An aspartate on a β-strand sat at the centre of this site, with hydrophobic residues on one side and an asparagine-bearing loop on the other. The target was the UPF0212 protein FQU85_11945 from Halobacteria, possibly a single domain of it, and the binder was a 113-residue nanobody. Every structure and binding effect described here was computed, not measured.

Target sequence: MDRRVVLEAAVPVYDVDTADEAVRIAIAKTGDSLNPDLNYVDIGPATRECPNCGEPENAAFVAADEGLVALELELTVYNVERDEHAARIARSELGRHLADVPLAVLDVADA

Starting nanobody: QVQLVESGGGLVQPGRSLRLSCAASGYPIEFLSAAWYRQAPGKQRELVASILRGGEADYADSVKGRFTISRDNGKNTVYLQMNSLKPEDTAVYYCNVGQERYWGQGTQVTVSS

Numbering runs sequentially along each chain rather than following an antibody scheme. Initially, the binder's CDR1 loop lay along the target strand carrying that aspartate, D42. CDR2 met the target loop around N39, and CDR3 reached the target's D42, E72 and E74. Each variant was made from the best design so far, called the baseline, and compared with it.

## Position 99

Changing Q to K at position 99, in CDR3, greatly enhanced predicted affinity. The glutamine had rested against the target's D42 and E74. Lysine kept those contacts, formed a salt bridge with D42 and hydrogen-bonded to the backbone of the target's Y40. A positive charge on a flexible side chain probably suited this acidic patch. The variant became the baseline.

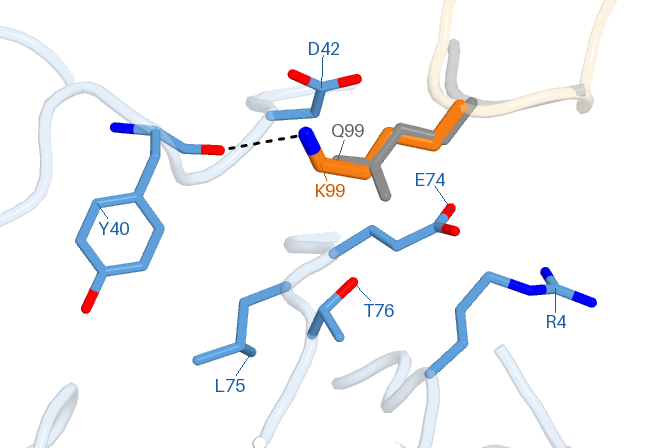
Q to K at position 99, with the old side chain in gray, the new one in orange and target residues, including Y40, D42 and E74, in blue. Only one of the repeated predictions is pictured each time, with dashes for its possible hydrogen bonds; the text follows the consensus of the predictions, so the two can differ.

## Position 33

With S to N at position 33, in CDR1, the variant was predicted to bind much less strongly than the baseline. Serine had hydrogen-bonded to the target's D42 through both backbone and side chain. The pose now shifted: asparagine met the target's D15 instead, and the binder's Y27 lost the target's I43 and G44. The longer polar group may not have fitted beside D42.

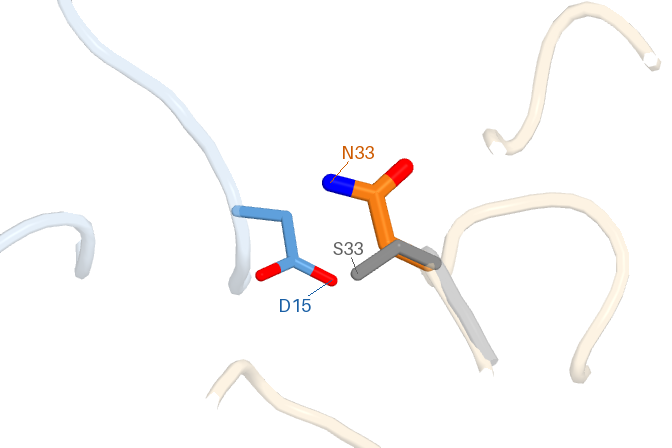
S to N at position 33 near target D15, with the old binder laid onto the new pose.

## Positions 31 and 53

F to Y at position 31 (CDR1), together with R to H at position 53 (CDR2), was classed by the prediction as strongly affinity-reducing. Tyrosine kept phenylalanine's contacts with the target's I27 and I43. Histidine retained arginine's hydrogen bond to the target's V41 backbone and added one to N39, but lost N35, L38 and I43. The binder's Y27 also left the target's I27 and I43 for D20. Neither change could be blamed individually.

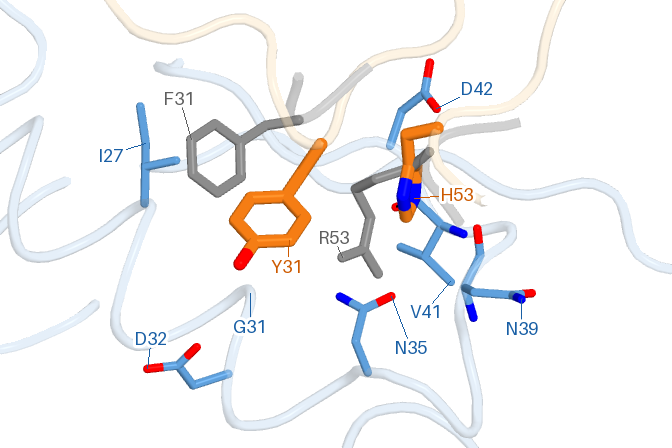
F to Y at position 31 and R to H at position 53, with target I27, N35, N39 and V41.

## Position 27

Next came Y to D at position 27, in CDR1, giving a far looser binder in the model. Tyrosine had lain against the target's I27, I43, G44 and P45 and hydrogen-bonded to the I43 backbone. The variant could not be placed reliably. A short, charged side chain was probably a poor substitute for a ring on this hydrophobic surface.

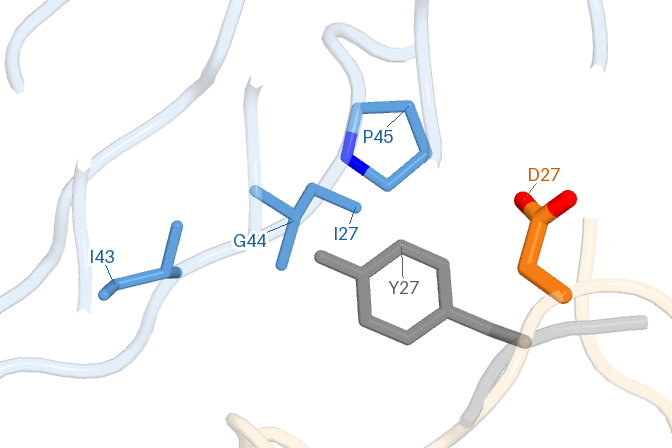
Y to D at position 27, with target I27, I43, G44 and P45.

## Position 28

Substituting P to V at position 28, in CDR1, sharply reduced predicted affinity. Proline had touched the target's I27, whereas valine only grazed the target's R24. Despite new contacts elsewhere, the neighbouring binder residue Y27 lost the target's I43 and G44. Proline's rigid ring may have held the loop in shape.

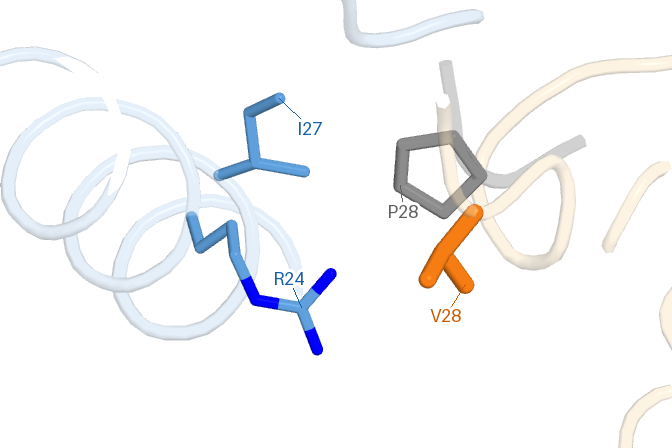
P to V at position 28, with target R24 and I27.

## Position 33 again

After S to M at position 33, computed affinity decreased. The backbone hydrogen bond to the target's D42 survived, but the side-chain bond disappeared. Methionine has no hydroxyl to offer a carboxylate, which likely explained the loss.

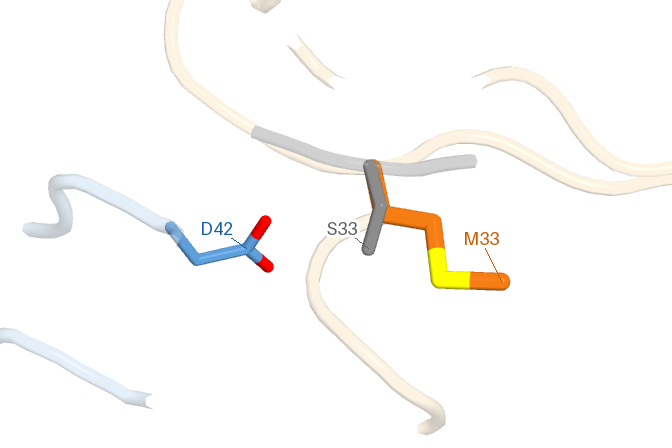
S to M at position 33, with target D42.

## Positions 54 and 102

The variant with G to L at position 54 (CDR2) and Y to R at position 102 (CDR3) was expected to bind much more weakly. Glycine's backbone hydrogen bond to the target's N39 gave way to leucine contacts with N35, P36 and N39. Arginine lost tyrosine's faint touch on the target's P45. The binder's Y27, F31 and R53 all lost contact with the target's I43. Leucine's bulk may have displaced the loops, although the changes were not separated.

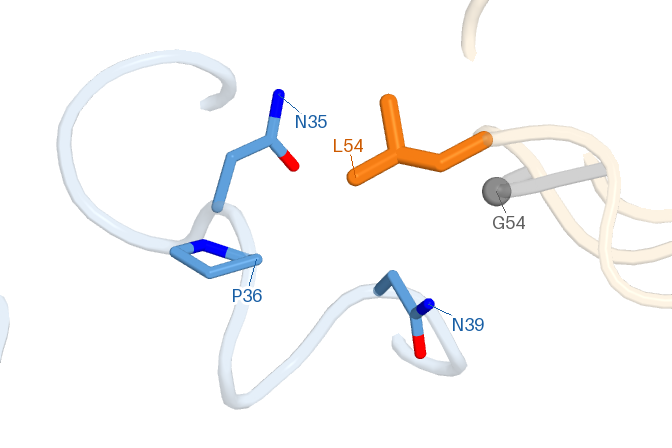
G to L at position 54, with target N35, P36 and N39.

## Positions 27 and 33

Y to W at position 27, paired with S to T at position 33, was predicted to be affinity-enhancing. Tryptophan preserved tyrosine's contacts, including the hydrogen bond to the target's I43 backbone, and also reached the target's V23 and L71. Threonine kept serine's bonds to the target's D42, while the binder's F31 lost the target's A28. Wider hydrophobic coverage was a plausible explanation, but neither change was tested alone. Both entered the baseline.

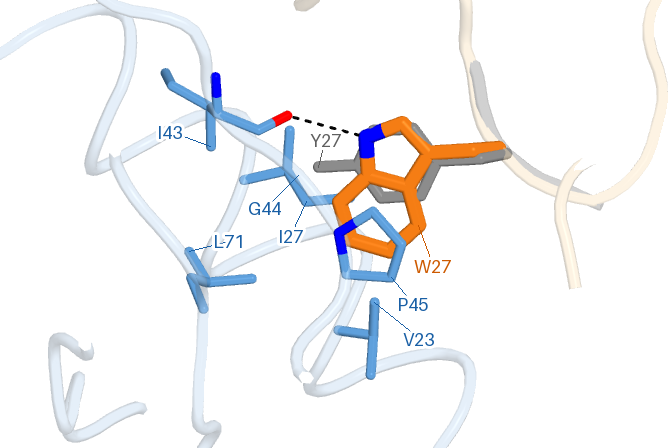
Y to W at position 27, with target V23, I27, I43, G44, P45 and L71.

## Position 53

R to Y at position 53 produced a much looser binder in the prediction. Tyrosine maintained the hydrogen bonds to the backbone of the target's L38 and V41, but lost arginine's bond to N35 and its contact with I43. The binder's G54 also lost its backbone bond to the target's N39. A rigid ring apparently could not reproduce arginine's reach and spread of hydrogen-bond donors.

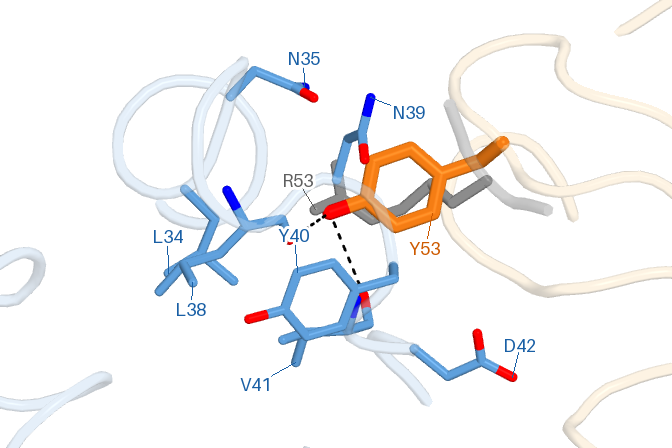
R to Y at position 53, with target N35, L38, N39 and V41.

## Position 32

Changing L to F at position 32, in CDR1, markedly reduced modelled affinity. Leucine had leaned on the target's D42, and phenylalanine touched both D42 and G44. These contacts did not explain the decline, though the ring may have crowded the strand.

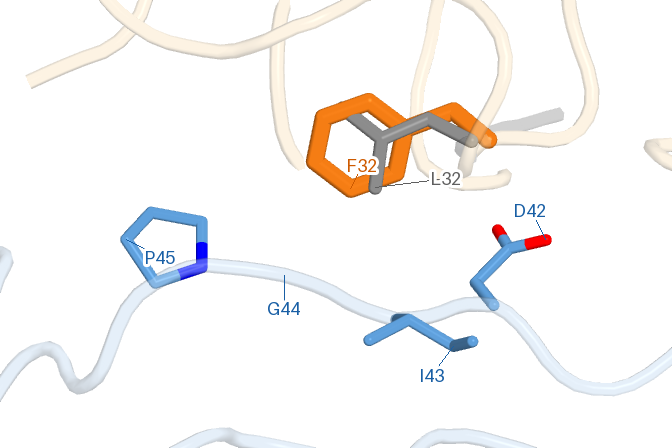
L to F at position 32, with target D42 and G44.

## Positions 32 and 53

With L to R at position 32 and R to S at position 53, predicted affinity fell steeply. No dependable binding arrangement emerged. The variant put a long, charged residue where leucine had met the target's D42, and a very short one where arginine had spanned the target loop. Either could have been responsible.

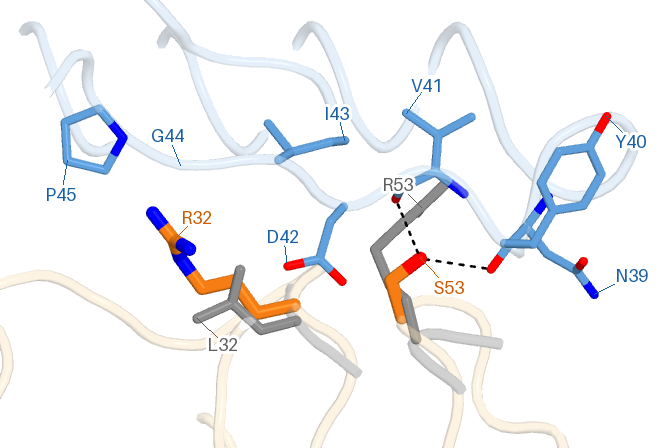
L to R at position 32 and R to S at position 53, with target residues N39 through P45.

## Positions 99 and 101

Combining K to R at position 99 with R to F at position 101, both in CDR3, gave a variant predicted to bind far less strongly. R99 retained lysine's salt bridge to the target's D42 and its bond to the Y40 backbone. F101 only brushed the target's T47, giving up the salt bridge to E72. That missing charge pair was the likelier cause, although it was not isolated.

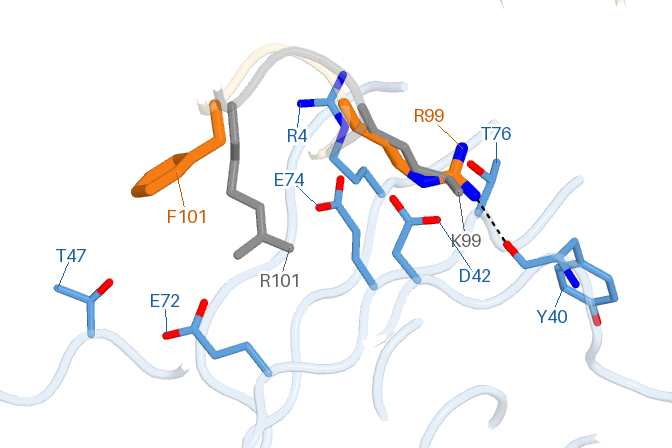
K to R at position 99 and R to F at position 101, with target Y40, D42, T47 and E72.

## Positions 31 and 53 again

F to I at position 31, with R to D at position 53, ranked as strongly affinity-reducing in the model, which found no convincing pose. Isoleucine removed the ring that had lain against the target's I27 and I43. Aspartate put a negative charge where arginine had bonded to the target's backbone oxygens. Both could have contributed.

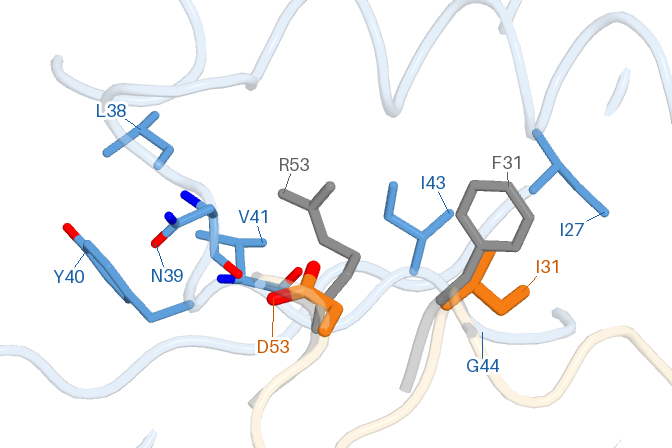
F to I at position 31 and R to D at position 53, laid onto the earlier pose, with target I27, L38, V41 and I43.

## Positions 53 and 99

R to T at position 53 and K to H at position 99 together yielded a looser predicted binder. Threonine bonded to the target's N39 backbone and touched D42, but lacked arginine's bonds to N35, L38 and V41. Histidine contacted the target's R4 and E74, without lysine's salt bridge to D42 or bond to Y40. Shortening both basic side chains probably mattered, in unknown proportions.

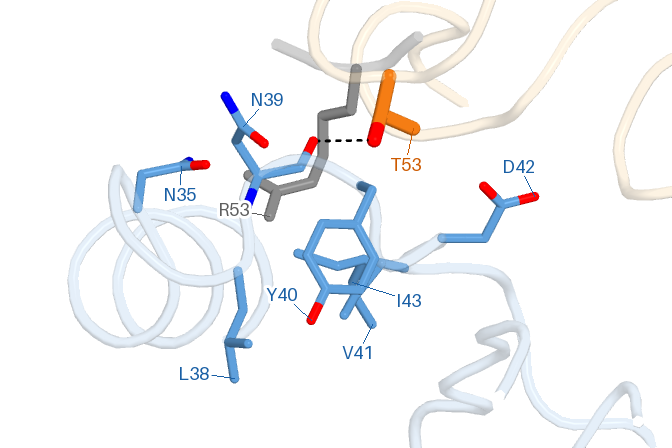
R to T at position 53, with target N35, L38, N39, V41 and D42.

## Positions 31 and 32

The double substitution F to W at position 31 and L to M at position 32 greatly reduced expected affinity. The complex was too uncertain to yield contacts. The original residues had lain against the target's I27, D42 and I43, and their replacements, though still hydrophobic, may have been the wrong shape for that surface.

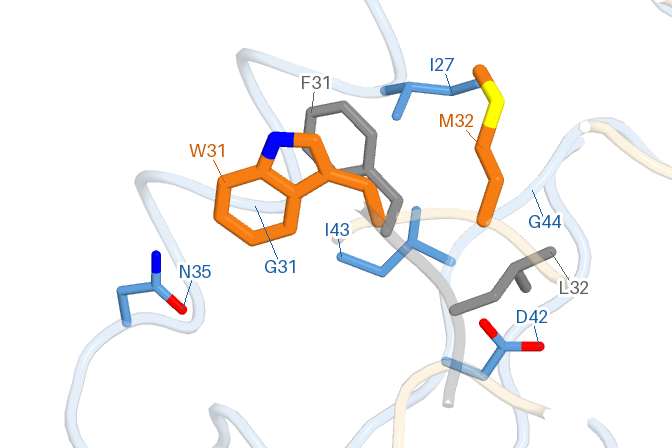
F to W at position 31 and L to M at position 32, with target I27, D42 and I43.

## Positions 52 and 100

With L to I at position 52 (CDR2) and E to G at position 100 (CDR3), predicted affinity increased. Isoleucine touched the target's Y40, as leucine had. Glutamate had only skimmed the target's R4, and glycine made no lasting contact. The contacts left the gain unexplained, though removing a negative charge near an acidic surface might have helped. Both changes were carried forward.

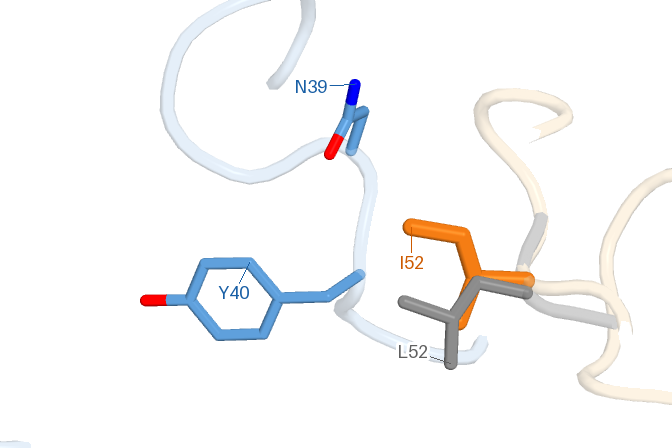
L to I at position 52, with target N39 and Y40.

## What the target wants

That variant was the best overall. It carried W27, T33, I52, K99 and G100, had a confidently modelled interface and was predicted to bind far better than the starting nanobody.

Final sequence: QVQLVESGGGLVQPGRSLRLSCAASGWPIEFLTAAWYRQAPGKQRELVASIIRGGEADYADSVKGRFTISRDNGKNTVYLQMNSLKPEDTAVYYCNVGKGRYWGQGTQVTVSS

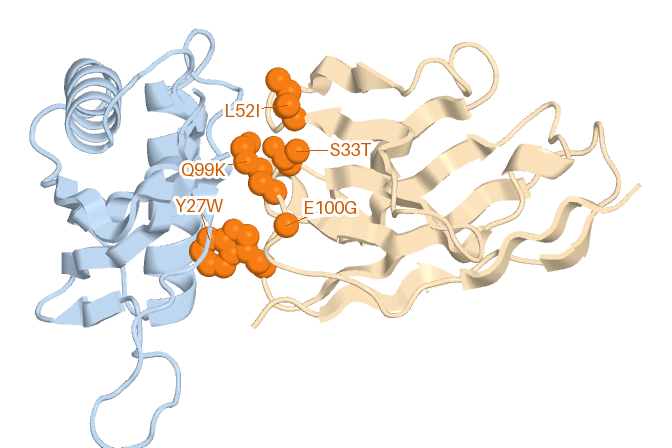
The final complex, with the target in pale blue, the binder in pale orange and side chains differing from the start as orange spheres.

In CDR1, the predictions favored a large aromatic at position 27 over the target's hydrophobic patch, supported by P28, F31 and L32, and a small hydroxyl side chain at position 33 facing the target's D42. In CDR2, they favored an aliphatic residue at position 52 against the target's Y40, arginine at 53 for the target's N35 and nearby backbone, and glycine at 54. In CDR3, they favored lysine at position 99 and arginine at 101, paired with the target's D42 and E72. Several of these preferences rested only on paired changes.

The predictions argued against a negative charge at binder position 27, a ring at 32, longer side chains at 33 and removing the basic residues of CDR3. Every variant that replaced the binder's R53 fared worse, and new contacts elsewhere never made up for loosening its hold on the target's I43.